Mutations in a minibinder against a DUF1902 domain-containing protein

The starting design was a 76-residue minibinder with two helices joined by a long loop. It sat against its target, a DUF1902 domain-containing protein from an unclassified Afifella, mainly through the first helix and the loop. Every structure and every effect on binding described here was predicted by computation, not measured.

Target sequence, possibly a single domain of the protein: MTESSTHSIEITADWDPEARVWVAVSEDVPGLVVEARSVDTLVAEIEALIPQLLRANGHHSDAPAGIEYHLTAHVRSTLSAAA

Starting binder sequence: MSEEKLRRIVRILIERYERTRKILERFGRPLKINEEGPVQVGVGVPPEEDPTEEEIERARREFNRYLREQRRKAAQ

Predicted complex (target, then binder):
């Protein structure tokens, strides 16, 4: 976890083609676990969950301008040329 | 909140957590938990349950109690 230059939260999401869901976690927000069928829902759940986790664990909102996060989404897929 | 709704939400949290944990293991992604907080793992409650903040907090307490018990058994 970086702590010196920014207060942005890094969140990584991966698409699972077997389960057909996005899963997201963050090393910057311990305990954050998000599963969603779409990126729109993923973002909505992330934005709801971060403040809930901070509040539940006794943290105040640290940033006067709000909480910044960066979401990186990964998709790995194989296209069938013969299909 | 009724006991029925609470039990349904907690079951959903457990199912979402377990499915997600298995997916993360396949991807080699670490799941970092909040060891010292009352909420060690926060899983989103599906919006179709239309839960209030109080309902979410109660369900998460019960879910995290379940997780602590599972960790305690695994440590033995």
């Amino acid at each position: 976890m970086t702590e010196s230059s920014t207060h942005s939260i890094e969140i990584t999401a991966d698409w699972d083609p077997e389960a057909r869901v996005w899963v997201a976690v963050s090393e910057d927000v311990p305990g954050l676990v998000v599963e969603a069928r779409s990126v729109d829902t993923l973002v909505a759940e992330i934005e709801a969950l971060i403040p809930q986790l901070l509040r539940a664990n006794g943290h105040h909102s640290d940033a006067p301008a709000g909480i910044e996060y960066h979401l990186t989404a990964h998709v790995r897929s194989t296209l069938s040329a013969a299909a | 909140m009724s006991e029925e709704k609470l039990r349904r939400i907690v079951r959903i949290l457990i199912e979402r957590y377990e499915r997600t944990r298995k997916i993360l293991e396949r991807f080699g992604r670490p799941l970092k938990i909040n060891e010292e907080g009352p909420v060690q793992v926060g899983v989103g409650v599906p919006p179709e349950e239309d839960p209030t903040e109080e309902e979410i907090e109660r369900a998460r307490r019960e879910f995290n109690r379940y997780l602590r018990e599972q960790r305690r058994k695994a440590a033995q």

The binder's first helix lay across the target's strands. Its T20, I23, L24 and F27 covered a surface including target W15, V23, V25 and V33, while its R16, R19 and R26 formed salt bridges with target E45, E35 and D16, respectively. The loop made backbone hydrogen bonds with target G31 and V33 and reached L53 and N57 on a target helix. From the binder's second helix, E53 paired with target R55, and R60 with target Q52.

The first design, R19→Y + G42→N + E53→Y, was far less likely to bind, by the model. It had no reliable placement on the target. The mutations removed the charges that had paired with target E35 and R55 and added a side chain where the loop had bonded to target G31 and V33. Any of these could have been responsible.

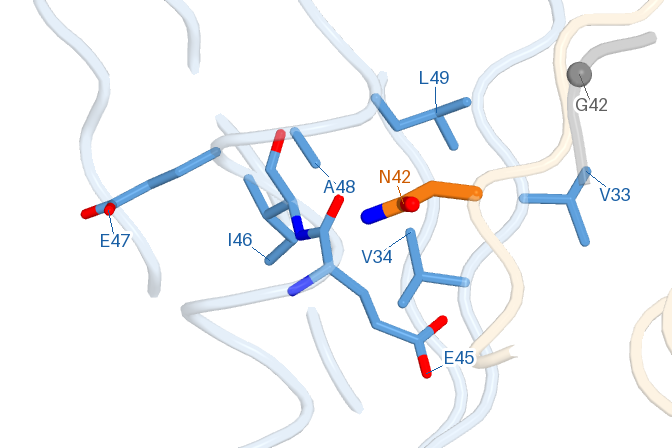
Binder G42→N laid onto the earlier pose, with the old residue gray, the new one orange, and target residues including V33, V34 and E45 blue. Throughout, dashed lines are the polar contacts of just the one model drawn; the text counts only contacts that most of the models share.

With R16→Y alone, predicted affinity fell sharply, and again no dependable pose emerged. The arginine had formed a salt bridge with target E45 and a hydrogen bond to the backbone of target E35. Tyrosine is uncharged and less flexible, so it probably could not link the target's helix and strand in the same way.

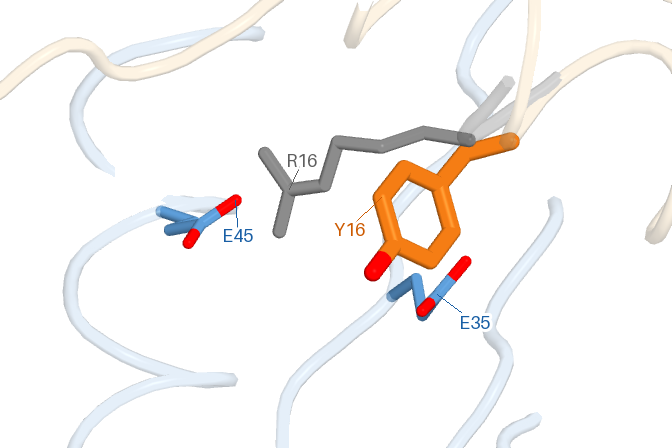
Binder R16→Y laid onto the earlier pose, beside target E35 and E45.

Computed binding went far down with I12→R + N34→Y + D50→P, and the binder's position became uncertain. Of the replaced residues, only N34 had made a steady contact, with target P30. Adding a charge in the helix or a proline in the loop could also have disturbed the binder's own fold, but these effects could not be separated.

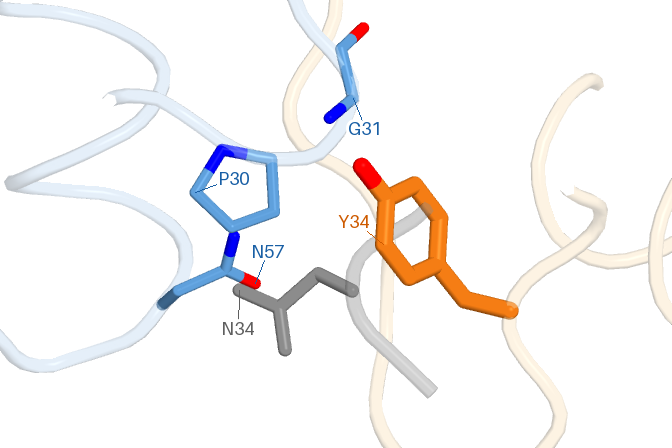
Binder N34→Y laid onto the earlier pose, near target P30, G31 and N57.

Q40→G left predicted binding essentially unchanged. Glutamine and glycine at this loop position each only grazed target G31, suggesting that the side chain contributed little. Binder R16 gained packing against target E35, and binder G44 a backbone hydrogen bond with target V33, but the starting design remained the running best.

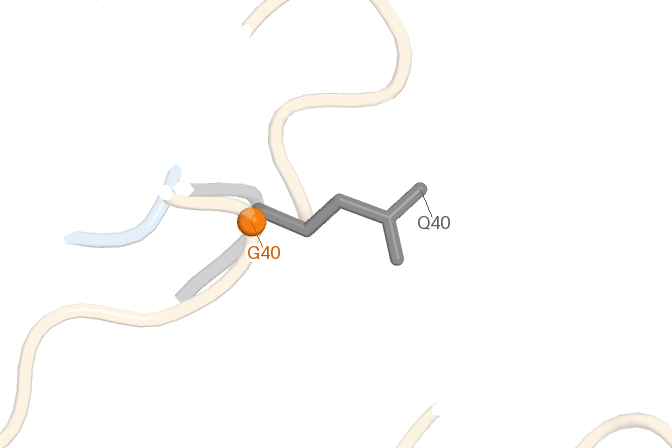
Binder Q40→G, with no target residue close enough to draw.

The predicted effect of K32→P, also in the loop, was negative. Lysine had rested against target E27 and P30, whereas proline met target V25 and S26, keeping the backbone bond to target G31. Binder P38 and V39 lost their contacts with the target helix, so the rigid proline may have redirected the loop beyond it.

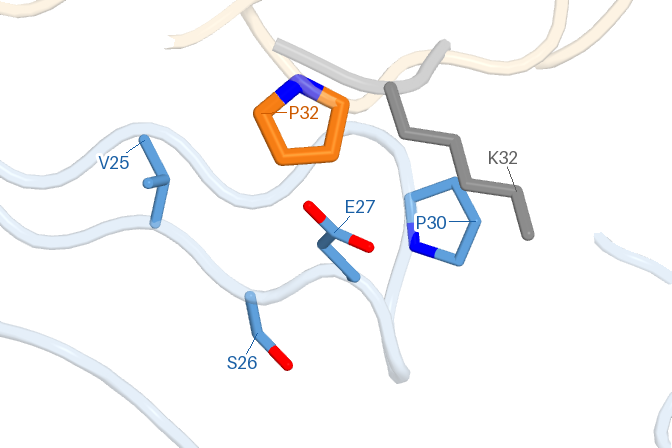
Binder K32→P with target V25, S26, E27 and P30.

Made by itself, N34→Y left predicted affinity about level. The tyrosine found no steady partner in place of target P30, and binder K32 let go of target E27, P30 and G31. Gains along the first helix, including a salt bridge from binder R26 to target E18, may have offset the loosened loop.

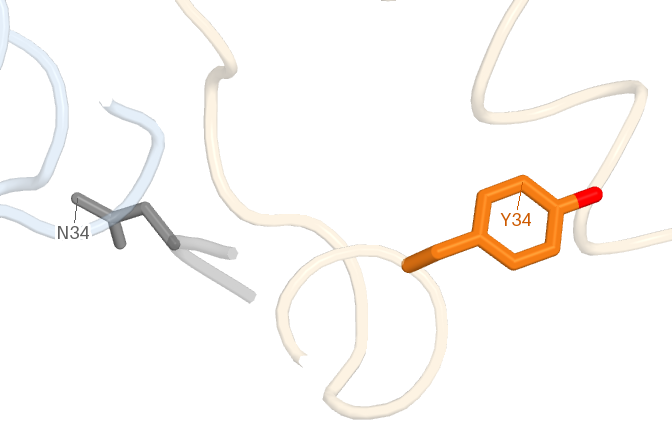
Binder N34→Y, with the old binder laid onto the new pose and no target residue near enough to draw.

The design carrying V43→L was about as likely to bind as the running best, by the model. Valine in this part of the loop had packed against target V33, while the longer leucine only brushed target E45. The original hydrophobic contact therefore appeared dispensable.

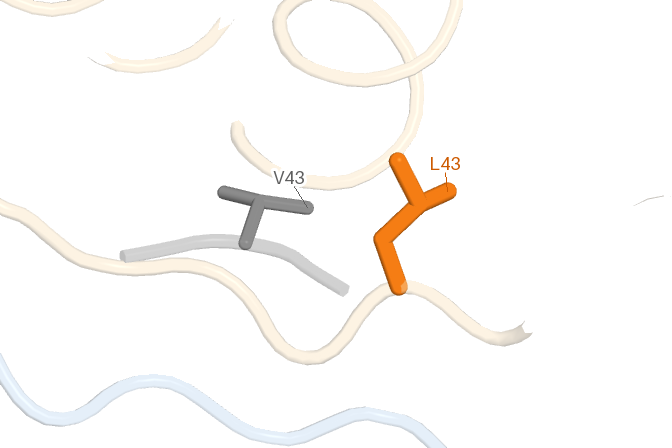
Binder V43→L, with the old binder laid onto the new pose and no target residue in range.

Shortening the same side chain with V43→A also had a roughly neutral predicted effect. Alanine lay against target E45, and binder R16 lost its bonds to target E35 and E45. New contacts from binder L24, N34 and P38 to target V23, N57 and A56, respectively, may have compensated. Neither mutation at this position was kept.

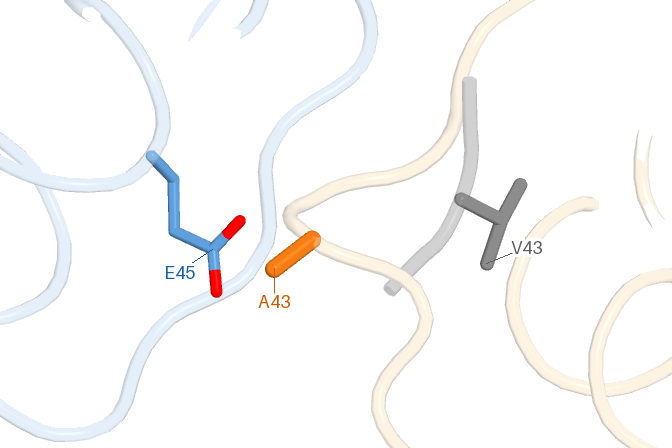
Binder V43→A beside target E45, with the old binder laid onto the new pose.

In the second helix, R60→Y scarcely moved computed binding. Tyrosine preserved the hydrogen bond to target Q52 and added packing against target L49, as suits an aromatic ring bearing a hydroxyl. Elsewhere, binder L24 reached target V23 and binder V43 left target V33, with no evident net benefit.

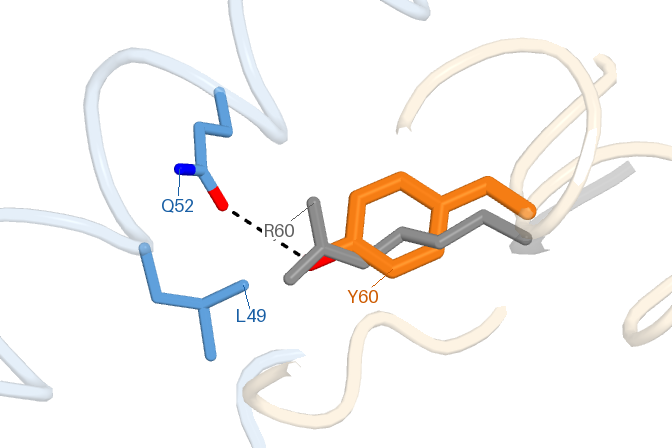
Binder R60→Y with target L49 and Q52.

Predicted binding was much the same after T20→V in the first helix. Exchanging a hydroxyl for a methyl kept the contacts with target V23 and V33 and added one with target E35. Valine is a natural partner for that nonpolar patch, but binder L24 and K32 lost packing, which may have cancelled any gain.

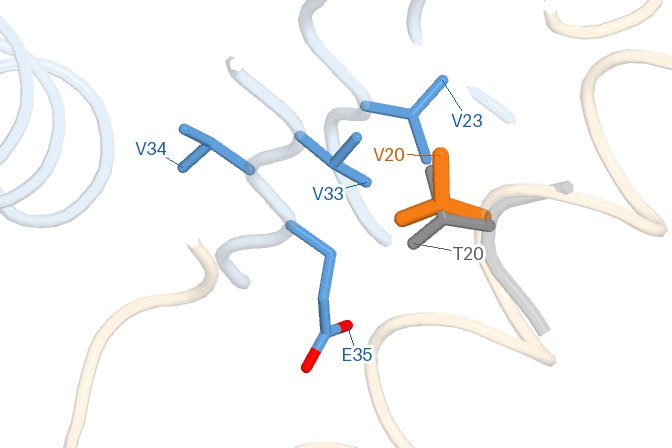
Binder T20→V with target V23, V33, V34 and E35.

R16→H + K32→I + V39→H greatly reduced predicted binding and left no trustworthy pose. Histidine is shorter than arginine and mostly neutral, making it a doubtful partner for target E45. The other mutations altered loop residues that had leaned on target E27, P30 and L53, so the loss could not be assigned to one site.

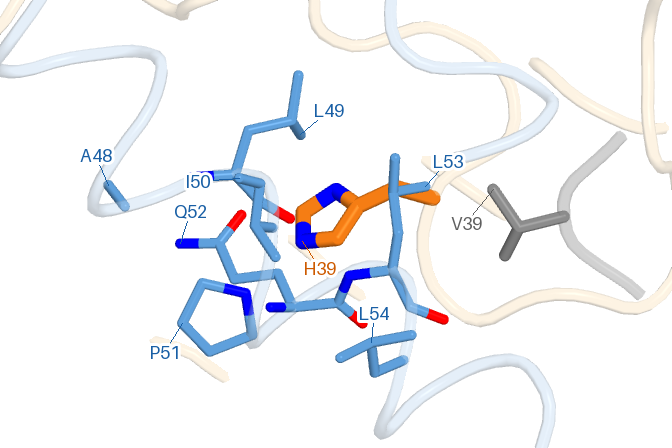
Binder V39→H laid onto the earlier pose, near target residues including L49, Q52 and L53.

For R19→K + L31→N + R60→H, the predicted effect was strongly negative, and the complex could not be modelled with confidence. Lysine retained the charge that had faced target E35, though with a different geometry. Asparagine made the leucine position beside target V33 polar, and histidine shortened the reach toward target Q52. Each was a plausible cost.

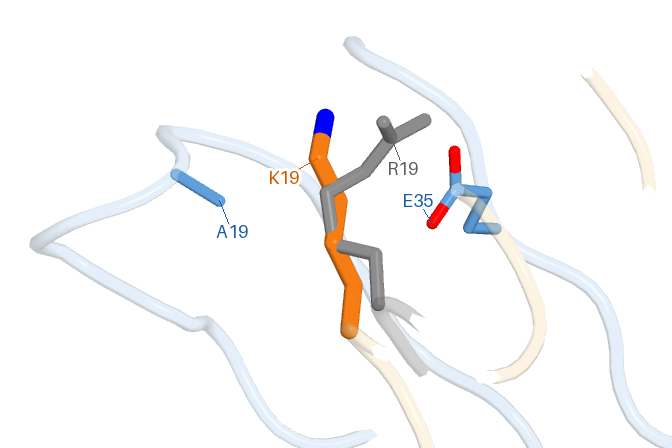
Binder R19→K with target A19 and E35.

Predicted affinity fell with L31→F. The ring kept leucine's contact with target V33 and extended to target V25, but neighbouring binder K32 lost its packing against target P30 and its backbone bond to target G31. The added bulk seemed to displace the loop, at a cost that new contacts farther along did not repay.

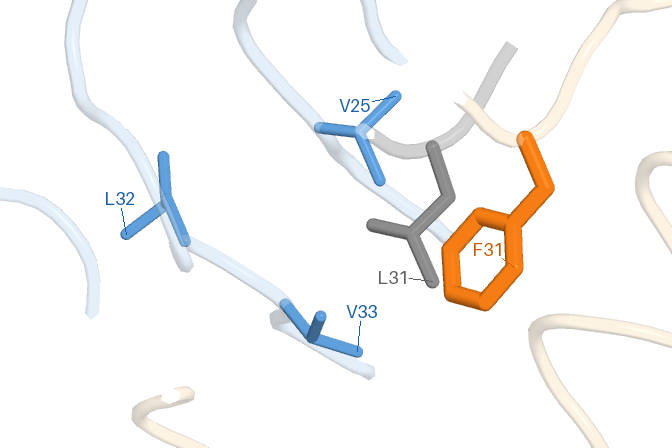
Binder L31→F with target V25, L32 and V33.

With T20→A + E25→K + Q40→G, computed binding went up. In the first helix, A20 still touched target V23 but no longer V33, and K25, like the glutamate before it, had no steady target partner. Binder G40 now formed backbone hydrogen bonds with target G31 and V33. Binder N34 gained a hydrogen bond to target N57 as binder V39 left the target helix, and binder L24 met target V23.

Glycine's flexibility may have helped the loop align with the target backbone. However, Q40→G alone had produced neither those bonds nor a predicted gain, so no single mutation could take the credit. All three were carried forward in the new running best.

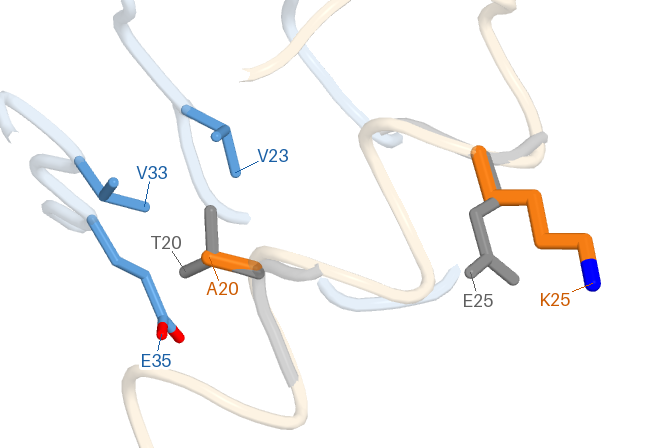
Binder T20→A and E25→K with target V23, V33 and E35.

On this background, I56→M left predicted affinity about where it was. Neither side chain at this second-helix position steadily touched the target. Backbone bonds from binder V43 and G44 to target E45 gave way to bonds from binder G42 to target V33 and E35, apparently an even trade, and the mutation was not retained.

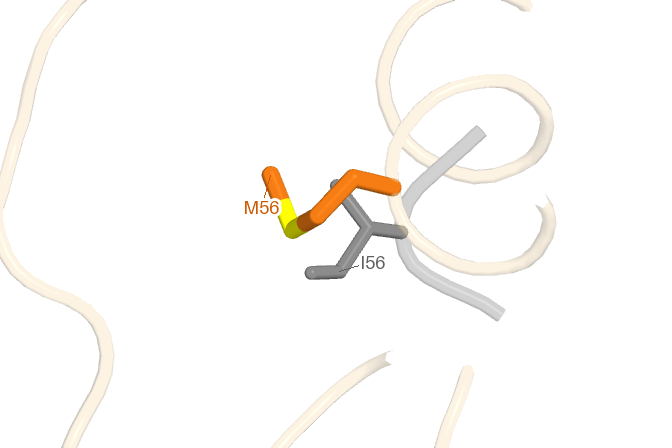
Binder I56→M, with no target residue close enough to show.

Predicted binding was improved by R29→I, near the start of the loop, and this design became the running best. Isoleucine kept the packing against target D14 but gave up the salt bridge to it. Binder R16 gained a salt bridge with target E35, while binder R19 and A20 lost some packing. Exposed salt bridges often contribute little, and a branched side chain may have steadied the loop, but the contacts did not clearly explain the gain.

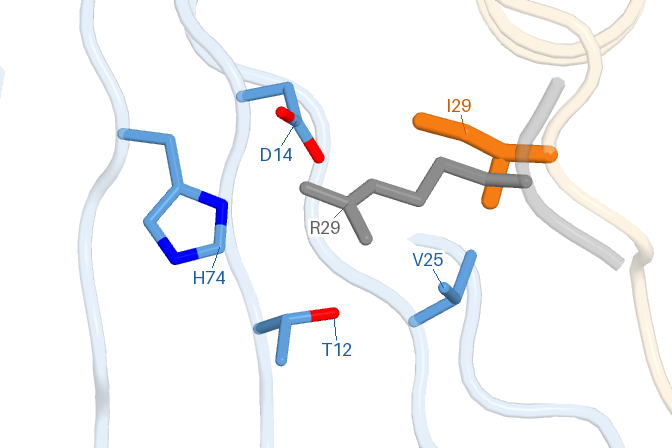
Binder R29→I with target T12, D14, V25 and H74.

L13→M + F27→L + N34→Y made the design far less likely to bind, by the model, and shifted its pose. Binder position 13 still had no steady target contact. Leucine only skimmed target D14, W15 and D16, which the phenylalanine ring had covered. The tyrosine settled against target V25, G31 and V33 and bonded to the backbone of target L32, while binder L31 and K32 lost contacts. Both the smaller helix residue and the rearranged loop could have contributed.

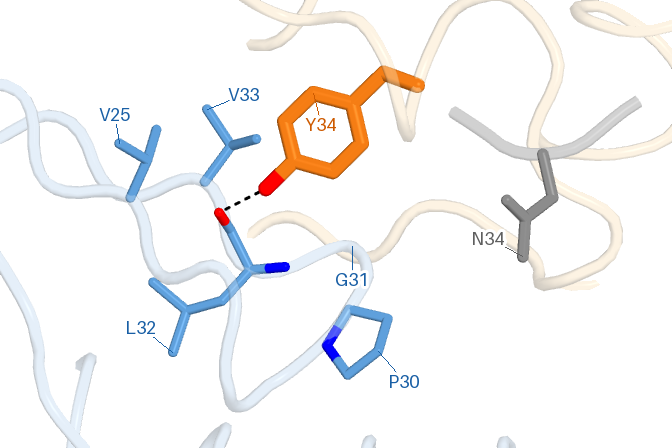
Binder N34→Y near target V25, G31, L32 and V33, with the old binder laid onto the new pose.

When N34→Y alone was made in the running best, predicted affinity fell steeply. Tyrosine touched target P30 and N57 but lacked asparagine's hydrogen bond to N57. The pose moved, binder P38 left target L53 and A56, and binder G40 lost its bond to target G31, although binder V39 and G42 formed new ones. The same mutation had been roughly neutral in the starting design, where N34 had no bond to target N57. Asparagine thus appeared to matter once the loop had rearranged.

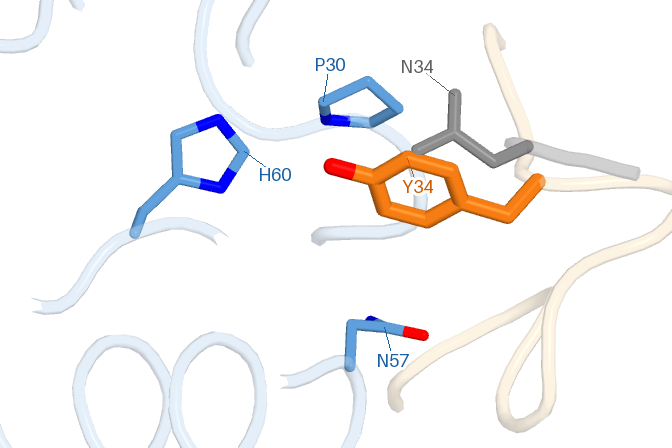
Binder N34→Y with target P30, N57 and H60.

The best design overall carried T20→A + E25→K + R29→I + Q40→G. Its predicted binding was greatly improved over the start, and its interface was modelled with confidence.

Final binder sequence: MSEEKLRRIVRILIERYERARKILKRFGIPLKINEEGPVGVGVGVPPEEDPTEEEIERARREFNRYLREQRRKAAQ

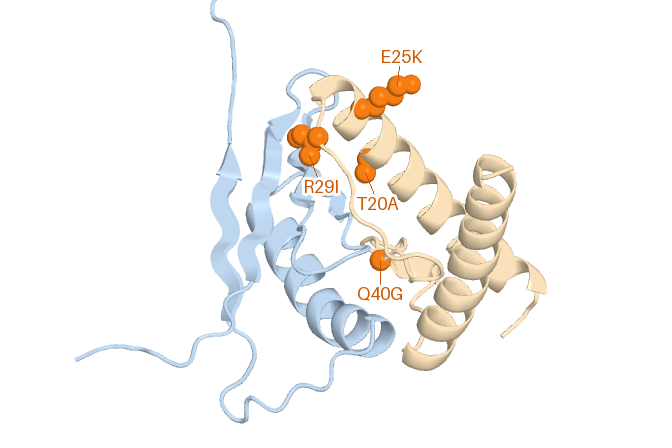
The final complex, with the target pale blue, the binder pale orange, and side chains that differ from the start as orange spheres.

Against this target, the predictions favored a helix with nonpolar residues over the strands and arginines facing the surrounding acidic residues. Binder I23 and L24 covered target V23 and V25, F27 spanned target D14 to D16, and loop residues L31 and V41 met target V33. Binder R16, R19 and R26 between them engaged target D16, E18, E35 and E45. The evidence for arginine was strongest at position 16, although one design lost its bonds without a predicted penalty. Not every charge pair helped, since isoleucine was preferred to arginine at binder position 29.

In the loop, the predictions favored backbone pairing of binder K32 and G40 with target G31 and V33, with the glycine bringing a gain only alongside binder A20 and K25. The favored arrangement also had a small polar N34 bonded to target N57, and P38 against target L53 and A56. Binder positions 43, 56 and 60 tolerated the single mutations tried. The changes to avoid were tyrosine at binder position 16, phenylalanine at 31, proline at 32 and, in the rearranged loop, tyrosine at 34.